Designing a minibinder against a bacterial DUF4258 domain-containing protein

The target is a bacterial DUF4258 domain-containing protein: MGSPEYVLTQHAREVLEKRGIPLEWIERALAFPETVEKDRVDPSLEHRLVRIPERGKVLRVVVNPKPHPMRVVTVFLDQRVVL

The starting binder has this sequence: SEELKEIENEEILRAYESKSIEDAELIERGEFTDEDMLEALKDLHFFLVTGDLPPRVRRRLLRVIERLIAEFEKNGKFSPSVEEIVRLIREAAQ

This is the structural model for those sequences.
């Protein structure tokens, strides 16, 4: 099973580097999200969430799924949000 | 291209706006801790350092945010409440 095709914005790349987020976590969220929410401001965006037990946090990947490859806009590490 | 970069910049801005709305709801419910606020300030700091805001606004926001983060790192807490921090950020953004 391959990972979904995606590209990162330059901003997202910088966030990953600064926050120490490996691409494997992004790919997990894109392929097997525990929750998918629509962005509240821009309906073309969605949030794909997965728990990251290693950090005790939730990874929130903000993605535009319409382009091909889909575009990862940014990411957040949320506190333990109920999924 | 310049067009793609503008689209990406708008998407980035809207994603941070959306996150801010979600955080505000948690604040209203009393579910936003000082640690949550610290993480939010660090995210905003990173966004401002890499963003393309008018220099005067960016400098004002960075000054407030860097002071708040430094205070937390030194004292283990914020002196102002979460609500006051939100007000300080809004004032600096104007």
């Amino acid at each position: 099973m391959g990972s979904p095709e995606y590209v990162l914005t330059q901003h997202a790349r910088e966030v990953l580097e600064k926050r120490g987020i490996p691409l494997e976590w992004i790919e997990r969220a894109l392929a097997f999200p525990e929750t998918v929410e629509k962005d509240r401001v821009d309906p073309s965006l969605e949030h794909r969430l997965v728990r990251i037990p290693e950090r005790g946090k939730v990874l929130r990947v903000v993605v535009n799924p319409k382009p091909h490859p889909m575009r990862v806009v940014t990411v957040f590490l949320d506190q333990r949000v109920v999924l | 291209s310049e067009e793609l970069k503008e689209i990406e910049n708008e998407e980035i801005l809207r994603a941070y706006e959306s996150k801010s709305i979600e955080d505000a709801e948690l604040i209203e419910r009393g579910e936003f801790t000082d640690e949550d606020m610290l993480e939010a300030l660090k995210d905003l700091h990173f966004f401002l350092v890499t963003g393309d805001l008018p220099p005067r606004v960016r400098r004002r926001l960075l000054r407030v945010i860097e002071r708040l983060i430094a205070e937390f790192e030194k004292n283990g807490k914020f002196s102002p409440s979460v609500e006051e921090i939100v007000r300080l950020i809004r004032e600096a953004a104007q």

All structures and effects described here come from a predictive model rather than from measurement, so real binding may differ.

What does Ile12Val/Lys19Met do in the binder's first helix? The design is predicted to bind better and becomes the parent sequence. Val12 keeps isoleucine's contacts with the target's His11 and Val73. Met19 gives up lysine's salt bridge to target Asp78, stays against Phe76 and adds packing on Arg60. A neutral side chain may suit that arginine better than a positive one, though neither mutation is tested alone.

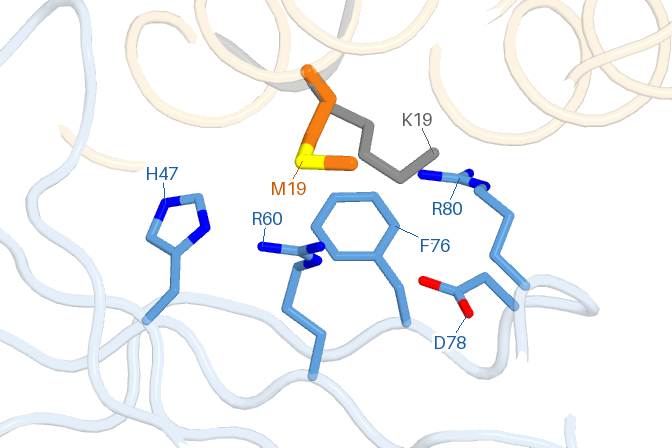
Lys19Met, with the old side chain in gray, the new one in orange, and target residues including Arg60, Phe76 and Asp78 in blue. Throughout, dashed lines are the polar contacts of just the one model drawn; a bond that most other predictions lack is treated as absent in the text.

How does Ser18Gln/Phe32Trp fare? It comes out far behind in the prediction. In the first helix, Gln18 retains a hydrogen bond to the backbone of target Arg40 but loses serine's bond to Asp39. In the binder's loop, Trp32 only grazes target Arg80, where phenylalanine rested. Either larger side chain may be a poor fit.

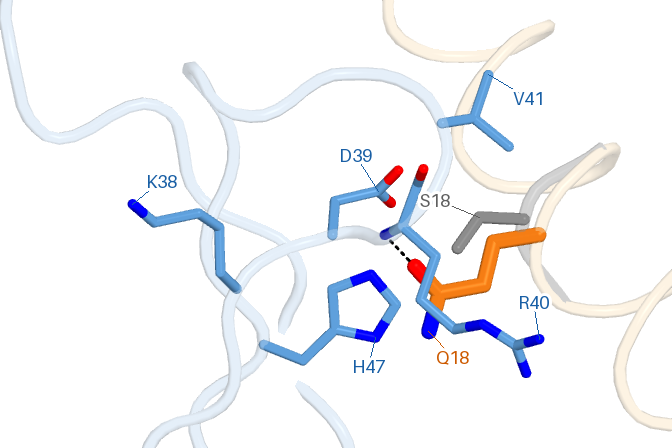
Ser18Gln beside the target's Asp39, Arg40 and His47.

What about Phe32Leu in the same loop? The predicted effect is strongly positive, and the mutation joins the parent sequence. Leu32 lies against target Asp78 as well as Arg80, and binder Tyr16 regains a hydrogen bond to target Thr74 that the starting design had. Binder Phe46 loses some packing, but the smaller, branched leucine seems to let the interface settle better overall.

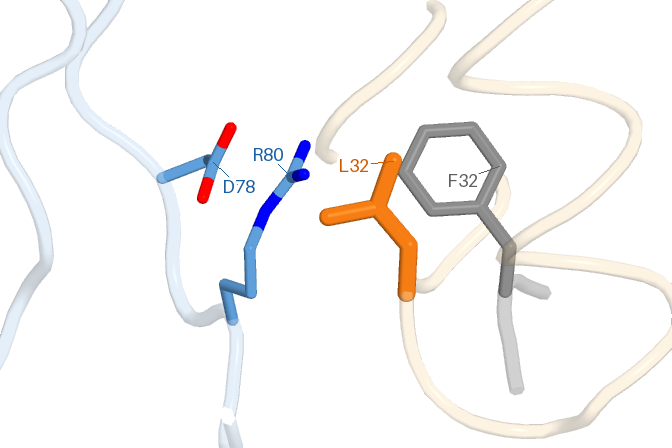
Phe32Leu with the target's Asp78 and Arg80.

What follows from Asp43Asn in the second helix? It is computed to be highly unfavorable. Asp43 touches target Val15 and forms salt bridges with Lys18 and Arg19, whereas asparagine only brushes the target's Arg19 and Phe76. The two side chains are almost the same size, which points to the negative charge as the feature that matters.

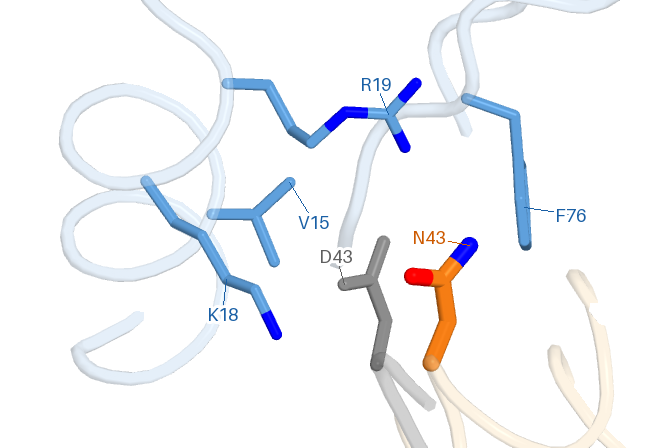
Asp43Asn near the target's Val15, Lys18 and Arg19.

How does the first helix respond to Arg14Leu/Ile21Ala? The design is predicted to bind much worse. In the parent sequence, Arg14 rests on target Val41 and pairs with Asp42, while Ile21 hardly reaches the target. Leucine cannot form that salt bridge, a plausible cause, but the variant cannot be placed reliably, so its contacts are unknown.

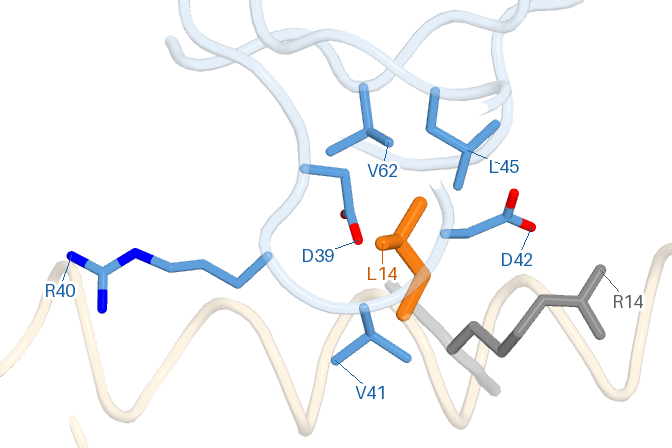
Arg14Leu, with the variant laid onto the parent's pose, near target Val41 and Asp42.

Where does Ile21Tyr/Asp43Gly land? In the prediction it comes out well behind the parent sequence. Tyr21 gains packing on the target's Arg40 and Val41, but Gly43 has no side chain to pair with target Lys18 and Arg19. As with asparagine, the missing charge is a likely cause. Glycine may also loosen the helix, and a cost from the tyrosine cannot be excluded.

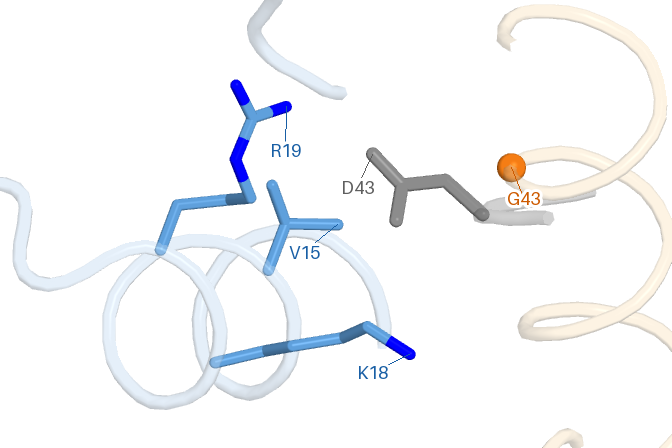
Asp43Gly with the target's Val15, Lys18 and Arg19.

Does Arg58Lys, in the third helix, make a difference? Predicted binding is about the same, so the parent sequence stays. Neither side chain has a lasting contact with the target, and the swap preserves the positive charge.

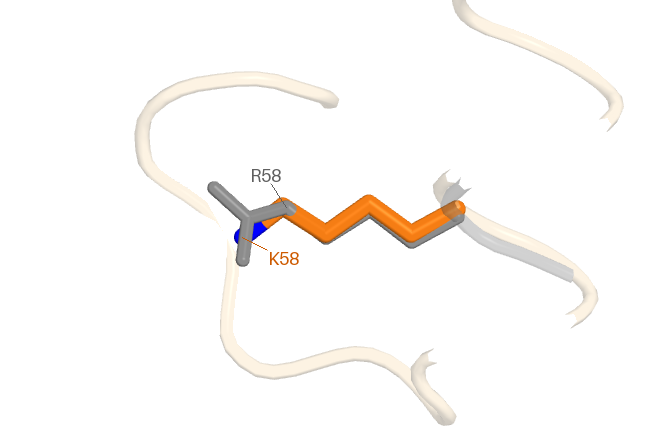
Arg58Lys, with no target residue close enough to draw.

What happens when Glu22Lys reverses a charge in the first helix? The predicted effect is negative. Glu22 sits near the target's like-charged Glu37 but forms salt bridges with Arg40, Arg60 and Arg80. Lysine inverts this arrangement, pairing with Glu37 while facing the positive Arg40 and Arg60. The arginine cluster appears to count for more than the neighboring acid.

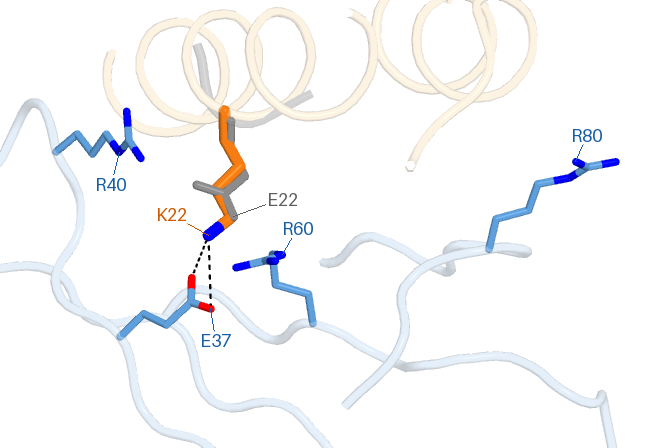
Glu22Lys among the target's Glu37, Arg40, Arg60 and Arg80.

How does Asp23Asn/Phe46Ile compare? It comes out level in the prediction and is not kept. Asn23, in the first helix, loses a salt bridge to target Arg80 but also escapes the like charge of Asp78, changes that may cancel. Ile46, in the second helix, still meets target Glu14 and adds Lys18, without a net benefit for the pair.

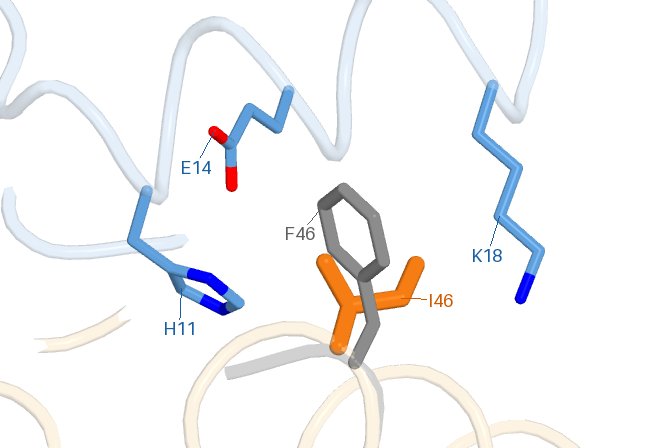
Phe46Ile beside the target's His11, Glu14 and Lys18.

What is the result of Glu11Tyr/Phe46Tyr? The pair is computed to be very unfavorable, and the model finds no dependable placement for the binder. In the parent's first helix, Glu11 lies against target Leu45 and Val73, hydrogen bonds to Asn64 and pairs with Arg71. Binder Phe46 rests only on target Glu14. Replacing the well-connected glutamate with a bulky neutral ring seems the likelier problem.

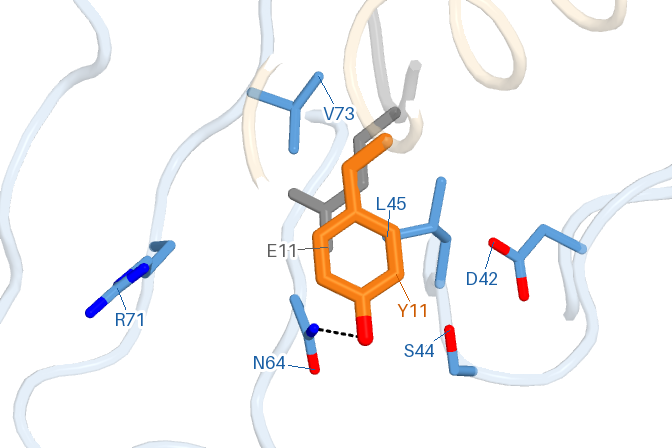
Glu11Tyr with the target's Leu45, Asn64, Arg71 and Val73.

What does Ala15Met bring to the first helix? The design is predicted to bind far worse. Ala15 sits against Val62 on a target strand. Methionine keeps that contact and extends to target Thr74, while binder Tyr16 loses its hydrogen bond to Thr74 and its packing on Thr74 and Phe76. The longer side chain apparently gains its contact by displacing its neighbor.

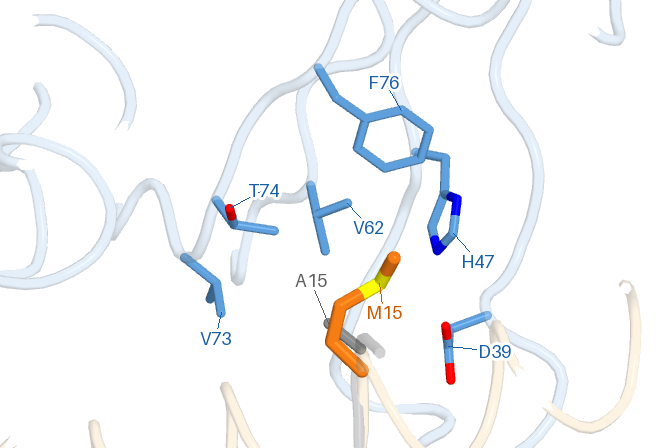
Ala15Met near the target's Val62, Thr74 and Phe76.

And Thr50Ser, in the second helix? The predicted effect is neutral, and threonine stays. Both residues only skim target Glu14, so the methyl group that distinguishes them seems to contribute little.

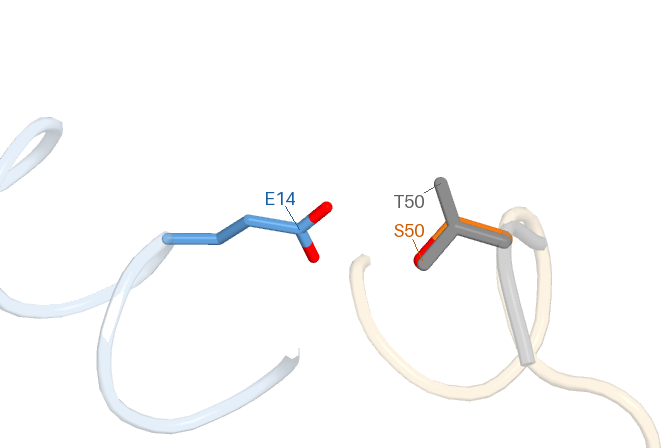
Thr50Ser beside the target's Glu14.

What comes of Leu4Gln, early in the first helix? Computed binding is essentially unchanged, and the parent sequence stands. Either side chain makes only glancing contact with target Arg71, which suggests a peripheral position that accepts both polar and hydrophobic residues.

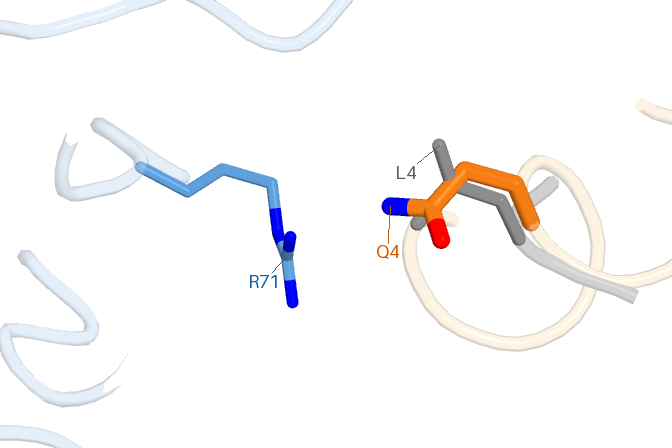
Leu4Gln next to the target's Arg71.

How does Arg14Leu do by itself? Its predicted effect is strongly negative. Leucine still lies against the target's Val41 and Asp42, but the salt bridge to Asp42 is gone. Nearby, binder Ala15 loses its packing on target Val62, and binder Tyr16 its packing on Thr74 and Phe76. The charge pair may therefore help seat this whole stretch of helix.

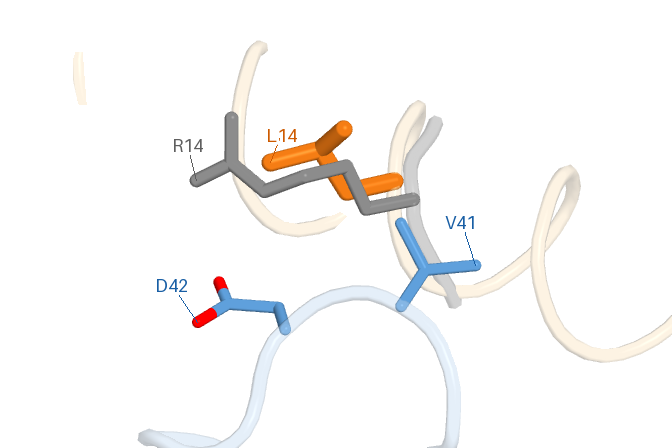
Arg14Leu with the target's Val41 and Asp42.

What if Ser18Phe puts a ring on the first helix? The design comes out far behind in the prediction. Serine hydrogen bonds to target Asp39 and the Arg40 backbone. Phenylalanine presses against those residues and His47 but makes neither bond, and binder Glu22 loses its salt bridge to target Arg60. Along with the earlier glutamine design, this suggests that the site needs a small polar side chain.

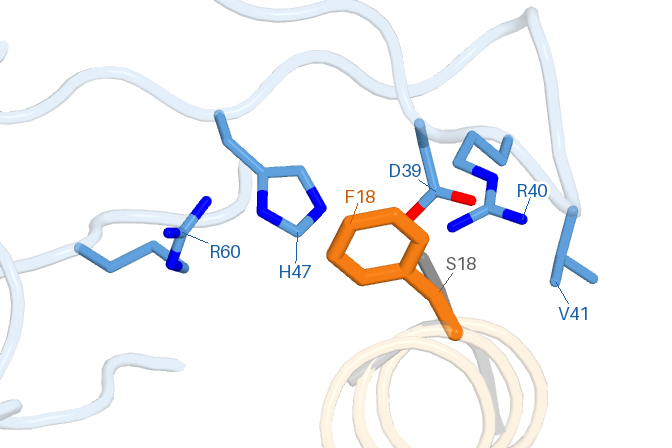
Ser18Phe among the target's Asp39, Arg40, His47 and Arg60.

What does Phe46Tyr do alone? It is computed to be neutral and is not carried forward. Tyrosine rests on target Glu14 just as phenylalanine does. This strengthens the inference that Glu11Tyr caused the large predicted loss when the two were combined.

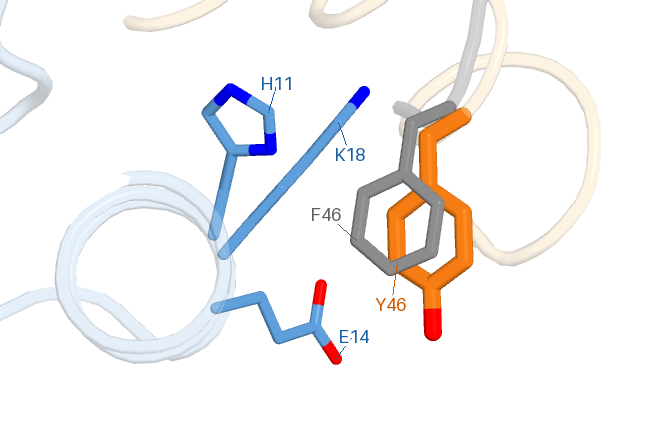
Phe46Tyr near the target's His11, Glu14 and Lys18.

How does Arg67Lys turn out? The design is predicted to bind about as well as the parent sequence, which is retained. Like position 58, this third-helix site has no persistent contact with the target with either basic residue.

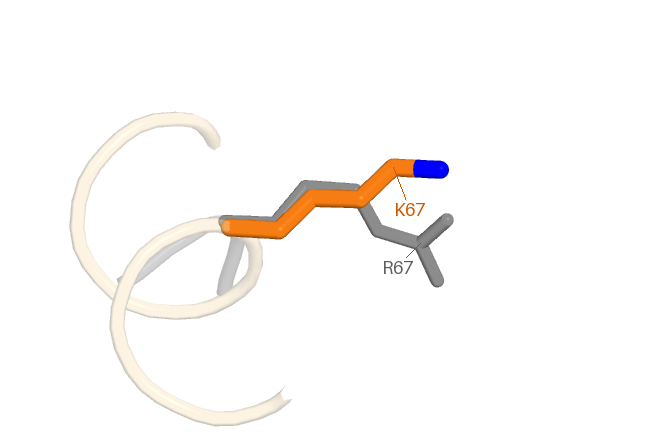
Arg67Lys, with no target residue near enough to be shown.

What is the effect of Leu4Ile/Glu22Ala? It is computed to be unfavorable. Ile4 gives up only a faint touch on target Arg71, whereas Ala22 loses the salt bridges to the target's Arg40, Arg60 and Arg80. Binder Leu32 also slips off target Asp78, as it does with Glu22Lys. Since position 4 tolerates glutamine, the missing glutamate is the more probable cause.

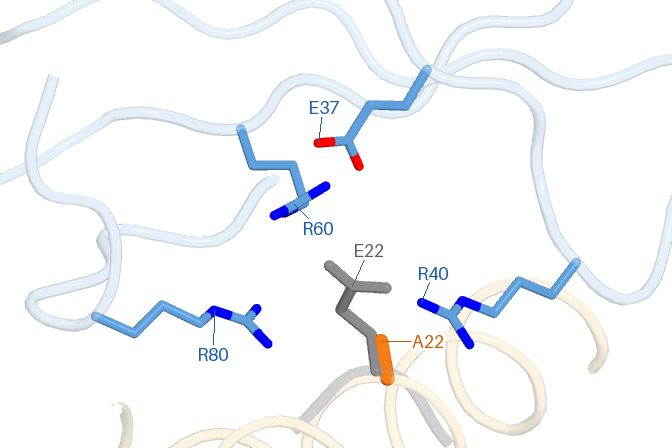
Glu22Ala with the target's Glu37, Arg40, Arg60 and Arg80.

How does Ala15Asp/Glu22His fare in the first helix? The design is predicted to bind much worse, and its position on the target is too uncertain to read contacts from. Aspartate would put a charge where alanine meets the target's hydrophobic Val62, and histidine would remove the negative charge facing the target's arginines. Both may contribute.

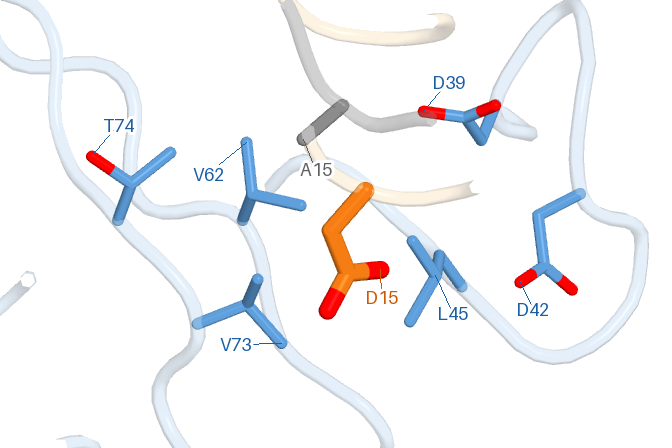
Ala15Asp, with the variant laid onto the parent's pose, near target Asp39, Asp42 and Val62.

Which design is best overall? The one carrying Ile12Val/Lys19Met/Phe32Leu, which has a confidently modelled interface and is predicted to bind far better than the start: SEELKEIENEEVLRAYESMSIEDAELIERGELTDEDMLEALKDLHFFLVTGDLPPRVRRRLLRVIERLIAEFEKNGKFSPSVEEIVRLIREAAQ

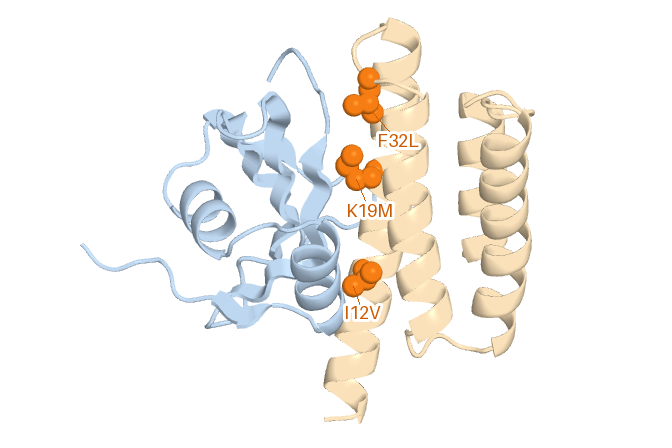
The final complex, with the target in pale blue, the binder in pale orange and the side chains changed by Ile12Val/Lys19Met/Phe32Leu as orange spheres.

What, then, does this target want from a binder? The predictions favor a first helix that matches the target's charges: Glu11 against target Arg71, Arg14 against target Asp42, and Glu22 against the cluster of Arg40, Arg60 and Arg80. On the second helix they favor the acidic Asp43, facing target Lys18 and Arg19.

Between these charges, the predictions favor a close fit. A small Ala15 on target Val62 appears to leave room for binder Tyr16 to reach target Thr74 and Phe76, while a small polar Ser18 bonds to target Asp39 and the Arg40 backbone. Val12 and Met19 are favored as a pair, supplying hydrophobic contact with target Val73 and Phe76. The clearest gain from a single mutation is leucine at loop position 32, against target Asp78 and Arg80.

The changes to avoid, by these predictions, are removing or reversing the matched charges and adding bulk at binder positions 15 and 18, even when it creates new contacts. The substitutions tested singly at binder positions 4, 46, 50, 58 and 67 make little predicted difference.